# Fitting a nanobody to the surface of RsfS

The nanobody in this study covered a patch of the ribosomal silencing factor RsfS where aromatic and aliphatic side chains from β-strands met those of a neighboring helical region. Acidic residues lay among and around them, offering partners for salt bridges and hydrogen bonds.

Target sequence: MPNKTPETAPRQLAILCAELADKVKAEDVRVLDVRGVSGVTDYFVLATGNNEPHVRAIWNEIARRTKELHLTTTRNPEGARSGKWVVLDFYDVVVHVLHRDQRTEYDLDALWNDAPTVPLPFIEKATA

Starting nanobody sequence: EVQLVESGGGLVQAGGSLRLSCVASGISIRFHPMAWYRQPPGNERDWVATIILGRTKYADSVKGRFTVSRDNAKNTLYLQMNSLEPEDTATYYCWDAPTDIWGQGTLVTVSS

Computed backbone of the complex, before any changes:
Amino acid sequence: MPNKTPETAPRQLAILCAELADKVKAEDVRVLDVRGVSGVTDYFVLATGNNEPHVRAIWNEIARRTKELHLTTTRNPEGARSGKWVVLDFYDVVVHVLHRDQRTEYDLDALWNDAPTVPLPFIEKATA
Amino acid sequence: EVQLVESGGGLVQAGGSLRLSCVASGISIRFHPMAWYRQPPGNERDWVATIILGRTKYADSVKGRFTVSRDNAKNTLYLQMNSLEPEDTATYYCWDAPTDIWGQGTLVTVSS
Repeated sequence: MPNKTPETAPRQLAILCAELADKVKAEDVRVLDVRGVSGVTDYFVLATGNNEPHVRAIWNEIARRTKELHLTTTRNPEGARSGKWVVLDFYDVVVHVLHRDQRTEYDLDALWNDAPTVPLPFIEKATA
Repeated sequence: EVQLVESGGGLVQAGGSLRLSCVASGISIRFHPMAWYRQPPGNERDWVATIILGRTKYADSVKGRFTVSRDNAKNTLYLQMNSLEPEDTATYYCWDAPTDIWGQGTLVTVSS
């Protein structure tokens, strides 16, 4: 039998958020393992929308499904009004849904290139 | 009501230091992408520094002299400015990316 290392609830939540983003066709979906690097959270989930309505669709799907599973945040998502950069704060998992212009401007993949990524075999990565 | 309020500006001699504060109210800024900008007199608003996903980036003109930090317990973003130069004279603004809200600004004047 393979080694059975139990996955933590935060890791499972991060993977779920990534899967939900992928189902609504988010681009460049990544899960960053920032335990011991950030000091205040365990995982970042990054997902990119093509336009403001797409950003809204992505975070709405995540918010809807996590609410159905009783995985609520303590507040409404910040930035939902602008549709350019939305933060869903689940404490141990922080989801960032961005307009592609914001992702490109800040070069987020390079910013955290030293953080391990969580494998997401259900998502085909976009071409580099 | 969501607000960002900057403070800590003032008159300082070249080579001196100041720490600017940006206190947020009405939102939690934990892990928000945020930035400092500055507007020199008679000029356009220039990017200074960004804190994003727990990491920081700086304009070349301020690298090594300015440091951004955030205190989540006080819901406050800081800009520590050291080795100030007359070219750093500007009104400094705090910006919160998710809400697209700006503070009112705090004036920094660096003499001689």

Residues are numbered sequentially along each chain, without an antibody numbering scheme. All structures and binding effects here were computed, and only experiments could confirm them.

At the start, the binder's CDR1 loop lay against the target's strands and nearby loops, CDR2 reached helical residues such as L111 and W112, and CDR3 met E78 and S82. Each trial altered the working design, meaning the best sequence up to that point.

## The helical patch and the loop around target E78

Trial 1 introduced R55T, which, according to the model, likely diminished binding. In CDR2, R55 had formed a salt bridge with target D114, hydrogen-bonded to the backbone of L111 and rested against L111 and W112. Short, neutral threonine probably could not replace these interactions, although the variant could not be placed reliably on the target. Arginine stayed.

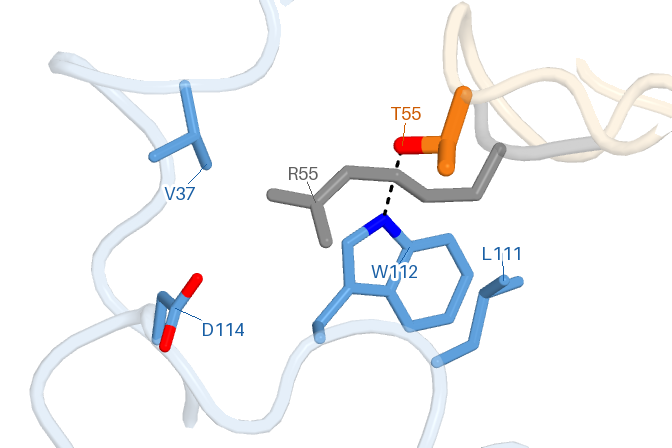
R55T beside target V37, L111, W112 and D114, with the old side chain gray, the new one orange and target residues blue. Each close-up shows one of several predicted models, with close polar atoms joined by dashes; only those that persist from model to model count as bonds in the text.

Applied to the working design in trial 2, S28G was predicted to be binding-neutral. This CDR1 serine had only grazed target R75 and E78, and glycine still brushed E78, suggesting that the side chain contributed little. The substitution was not adopted.

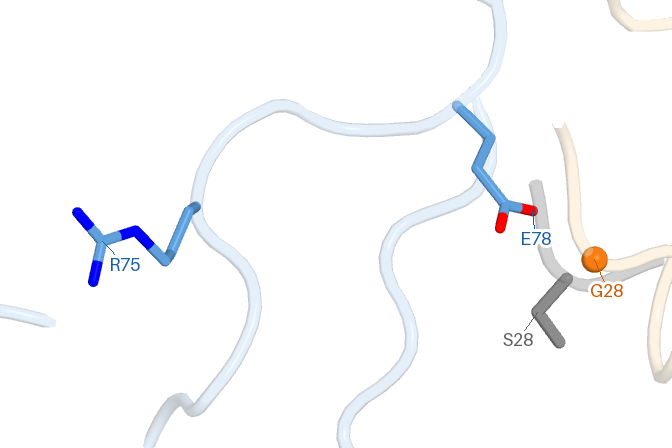
S28G near target R75 and E78.

What P98Y and I101G did to predicted binding in trial 3 was weaken it. In CDR3, P98 had leaned on target E78 and made a backbone hydrogen bond to S82, while I101 had no consistent contact. No dependable pose emerged to show which substitution was responsible, and both were dropped.

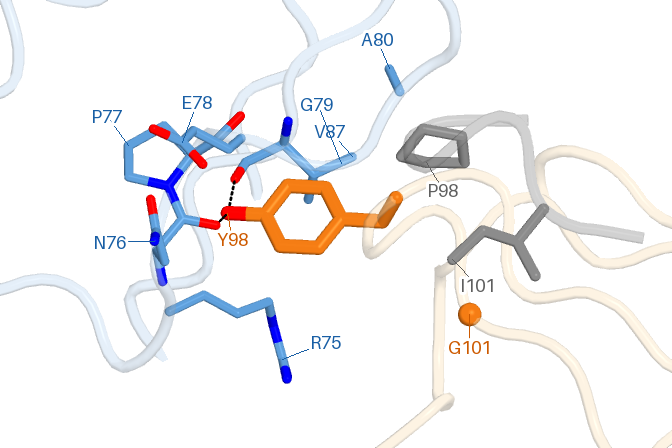
P98Y and I101G with target R75 through A80 and V87.

Trial 4 evaluated I52L with T99A, which hurt modelled binding. I52 in CDR2 had nestled among target W85, Y106, L108 and L111, whereas T99 in CDR3 scarcely reached G79. Leucine's different branching may have fitted that hydrophobic cluster less well, but the pose was uncertain and neither substitution was tested alone. Neither was kept.

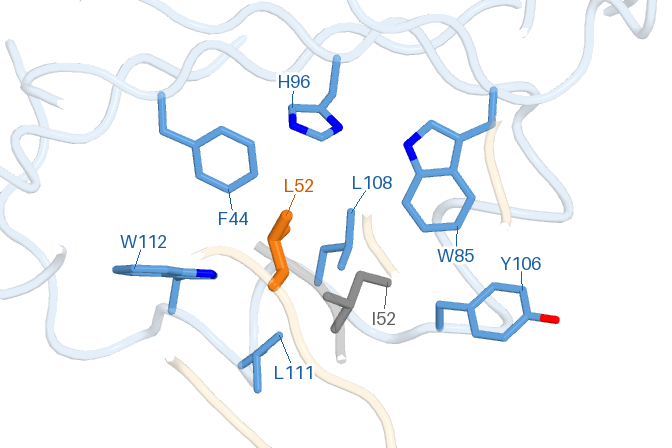
I52L among target residues including W85, Y106, L108 and L111.

## Where CDR1 and CDR2 met the hydrophobic face

Trial 5 combined F31I and R55K, which the model indicated likely enhanced binding. In CDR1, F31 had contacted target V40, T41, F44 and V94, whereas the smaller isoleucine sat against V87, D89 and V94. Lysine preserved the salt bridge to target D114 and the packing against L111 and W112, and also reached V37.

The whole pose shifted, giving hydrogen bonds from binder Y37 to target Y106 and from the backbone of binder L53 to target S38, while binder I52 lost some packing. The benefit may have come from this reseating and could not be assigned to either substitution. Both entered the working design.

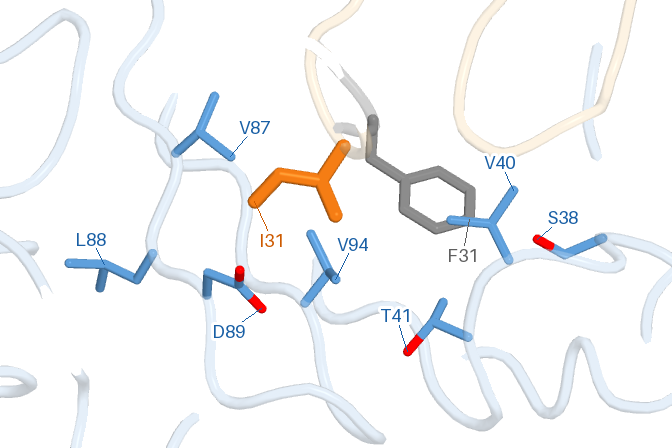
F31I with target residues including V40, T41, V87, D89 and V94.

Applied to this new working design in trial 6, L53V and K55L strongly disfavored predicted binding. L53 in CDR2 had lain against target V40, T41, F44, V94 and W112. Shortening it probably left that surface poorly filled, while leucine at 55 removed the charge that paired with target D114. No reliable pose was available to check this, and the pair was rejected.

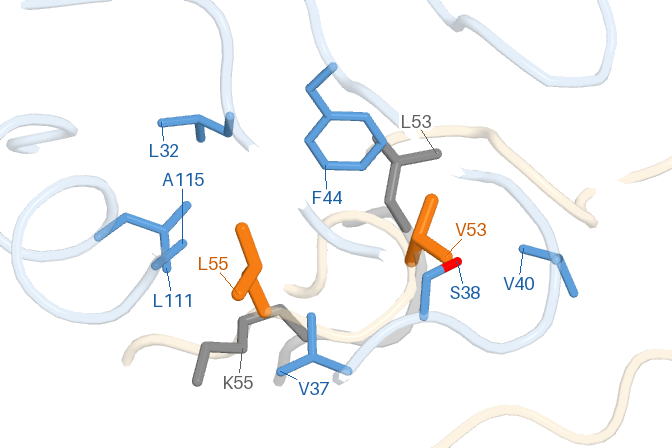
L53V and K55L near target V37, S38, V40, F44 and L111.

In trial 7, the effect of R30Y and P33N was to weaken computed binding greatly. In CDR1, R30 had paired with target D89 and hydrogen-bonded to the V40 backbone, and P33 had rested on W85 and H96. Losing a charge while putting a polar amide beside aromatic rings was a plausible cause, though the variant's placement remained unresolved. The working design stood.

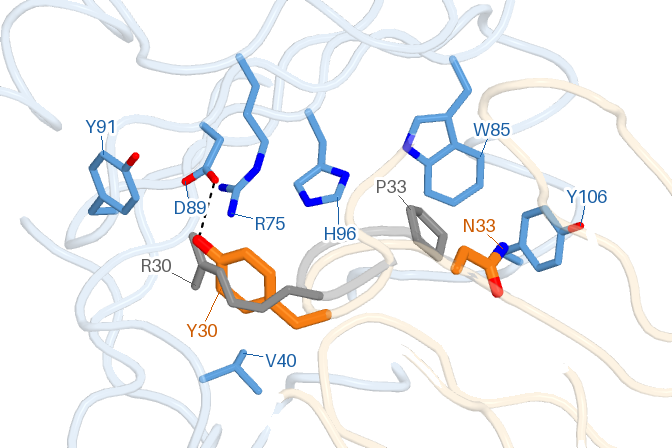
R30Y and P33N with target residues including V40, W85, D89 and H96.

## Around target Y106

Binding was evaluated in trial 8 for W95I, which neither clearly helped nor hurt in the model. W95 in CDR3 had packed against target Y106, whereas isoleucine made no lasting contact. Binder A97 met Y106 instead, perhaps compensating amid other gains and losses. Tryptophan was retained.

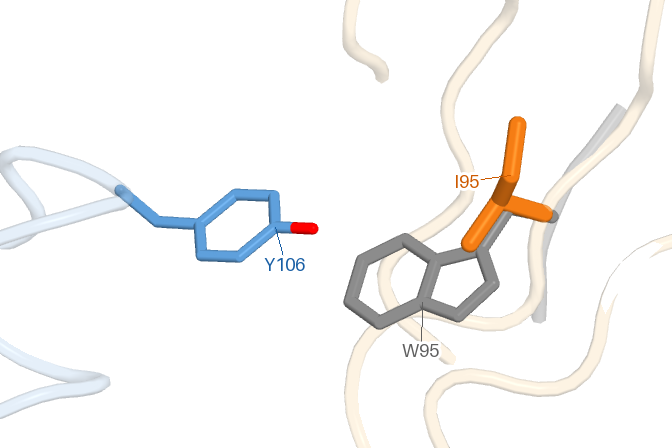
W95I beside target Y106.

Trial 9 paired T56W with W95R, which by the model's account likely diminished binding. Position 56 in CDR2 only skimmed target L111 with either side chain, so the large ring added little. Arginine at 95 hardly reached target Y106, and binder Y37 lost its hydrogen bond there. Similar losses had been tolerated with W95I, so they did not fully explain the decline. The pair was discarded.

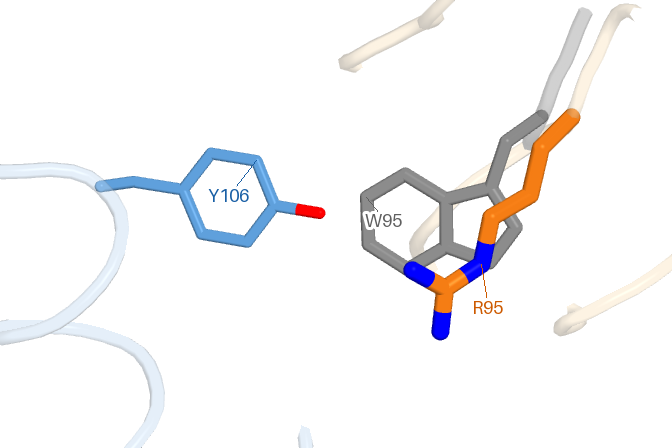
W95R beside target Y106.

## Polar contacts with the target's loops

Applied to the working design in trial 10, G54D and K55N disfavored predicted binding. In CDR2, aspartate added hydrogen bonds to target S38 and the G39 backbone, where glycine had made little contact. However, asparagine lacked the salt bridge to target D114, and binder L53 lost its backbone bond to S38 and its contact with V94. The new bonds apparently did not repay these losses, and neither substitution was kept.

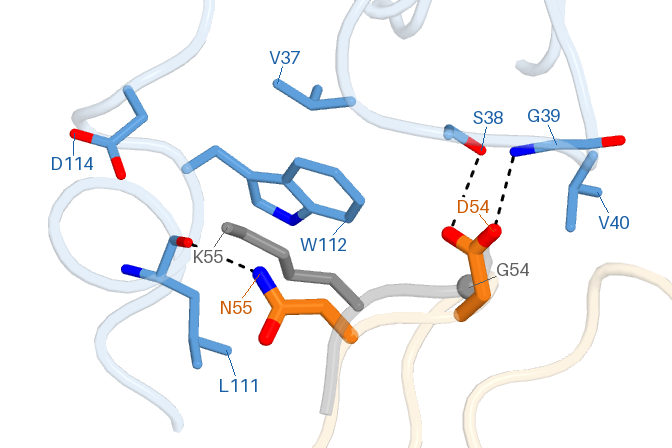
G54D and K55N with target residues including S38, G39, L111, W112 and D114.

What H32S did in trial 11 was strengthen predicted binding greatly. This CDR1 histidine had simply rested against target E78, whereas serine hydrogen-bonded to it. Binder I27 also gained contact with E78, and binder P33 with target V87. A small hydroxyl side chain may have suited the acidic residue while letting the loop settle closer, outweighing hydrogen bonds lost elsewhere and the approach of binder D96 to the like-charged E78. H32S was carried forward.

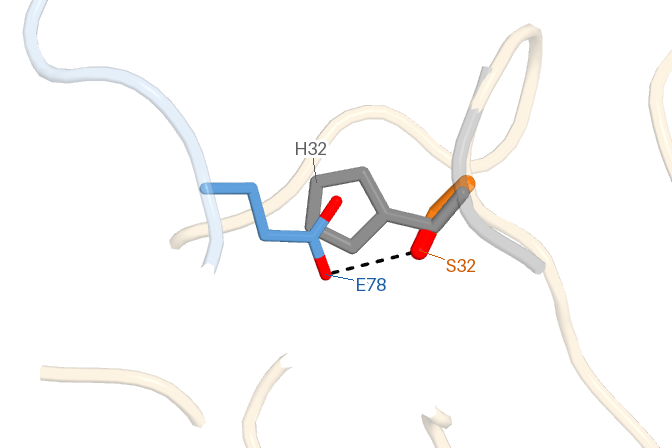
H32S beside target E78.

## Around target W85 and W112

Trial 12 brought P33F and A97G, which the model suggested likely enhanced binding. P33 had touched target W85, V87 and H96, while phenylalanine spanned W85, Y106 and L108, a hydrophobic group well suited to an aromatic ring. In CDR3, glycine gave up most of alanine's contact with W85, possibly making room.

The backbones of binder S28 and I31 gained hydrogen bonds to target E78 and H96, respectively, although binder S32 lost its bond to E78. Both substitutions joined the working design, their separate contributions unknown.

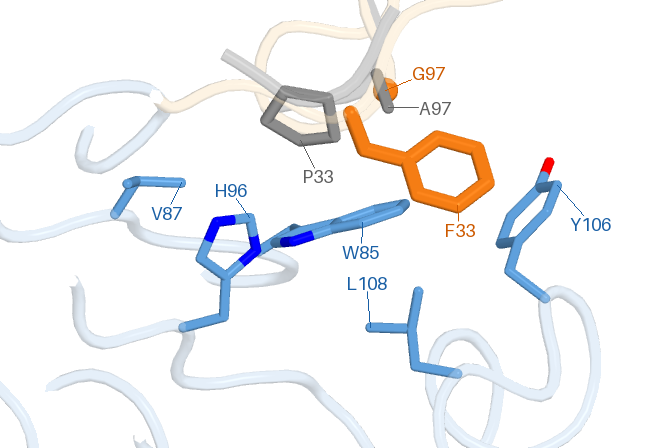
P33F and A97G with target W85, V87, H96, Y106 and L108.

Applied to that design in trial 13, G54S disfavored modelled binding. Serine touched target S38 and hydrogen-bonded to the V37 backbone, but binder L53 lost its backbone bond to S38 and its packing against V94, just as in the variant carrying G54D. Glycine may have allowed a loop shape that seated its neighbor better, and it stayed.

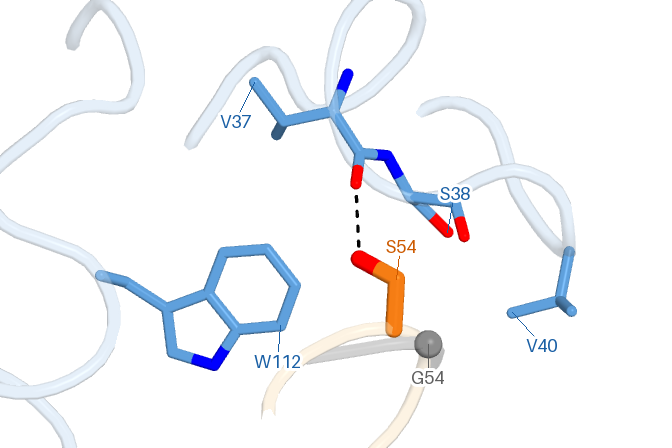
G54S near target V37, S38, V40 and W112.

In trial 14, the effect of K55W was to weaken predicted binding severely. Tryptophan touched more of the target, adding V34, V37, F44 and A115, but offered D114 a hydrogen bond in place of a salt bridge. Binder I52 and L53 also lost contacts. The extra bulk apparently could not make up for the missing charge and disturbed neighbors, so lysine remained.

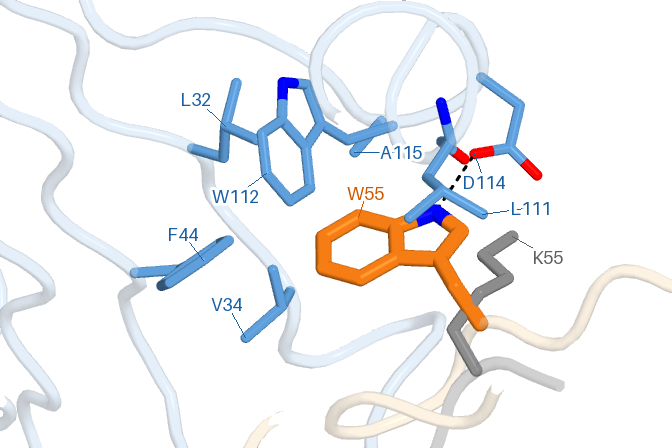
K55W with target residues including V34, F44, L111, W112 and D114.

Trial 15 evaluated P98L, which badly hurt computed binding. Leucine lay against target W85 and V87 just as proline had, and binder I27 lost contact with target E78. So small a difference did not explain the large decline, though proline's rigid ring may have helped shape CDR3. Proline was kept.

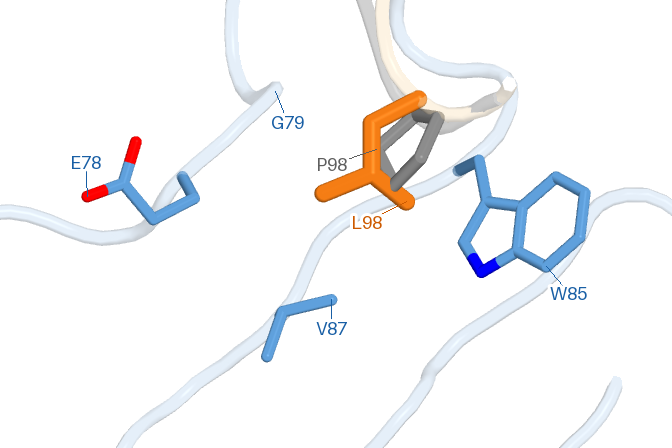
P98L near target E78, G79, W85 and V87.

Trial 16 combined R30P and F33T, which, from what the model showed, likely diminished binding by a wide margin. Proline still touched target V40 but gave up the salt bridge to D89 and the contacts with Y91. Threonine reached W85 but no longer Y106 or L108. Either loss could have mattered, and the pair was rejected.

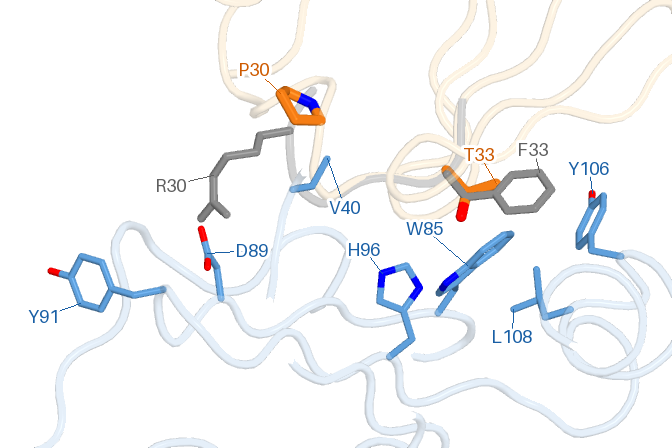
R30P and F33T with target residues including W85, D89, Y91, Y106 and L108.

## The whole interface

The best design was the one from trial 12, carrying F31I, H32S, P33F, R55K and A97G. It was predicted to bind far better than the starting nanobody, and its interface was modelled with confidence.

Final sequence: EVQLVESGGGLVQAGGSLRLSCVASGISIRISFMAWYRQPPGNERDWVATIILGKTKYADSVKGRFTVSRDNAKNTLYLQMNSLEPEDTATYYCWDGPTDIWGQGTLVTVSS

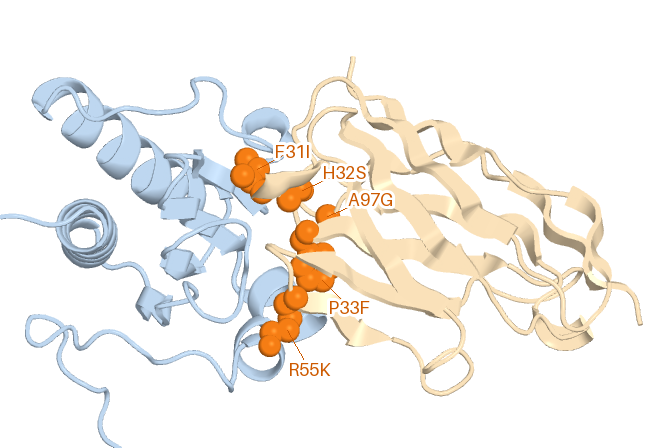
The final complex, with the target pale blue, the binder pale orange and side chains that differ from the start as orange spheres.

The predictions favored a hydrophobic center flanked by positive charges. Binder I31, F33, I52 and L53 covered the target's strands and helical patch with aliphatic and aromatic side chains, and P98 rested on target W85 and V87. Binder R30 and K55 paired with target D89 and D114. The case for charge was firmer at 55, since position 30 was never changed alone.

The predictions also favored a small polar serine at 32, glycine at 54 and proline at 98, each supported by a single substitution, whereas I31, F33 and G97 were favored only within pairs. Binder positions 28 and 95 tolerated glycine and isoleucine, respectively. The changes to avoid, by these predictions, were removing the positive charges, shrinking the hydrophobic residues at 33 and 53 (seen only in pairs), replacing P98, and adding contacts at 54 or 55 at the expense of those made by L53.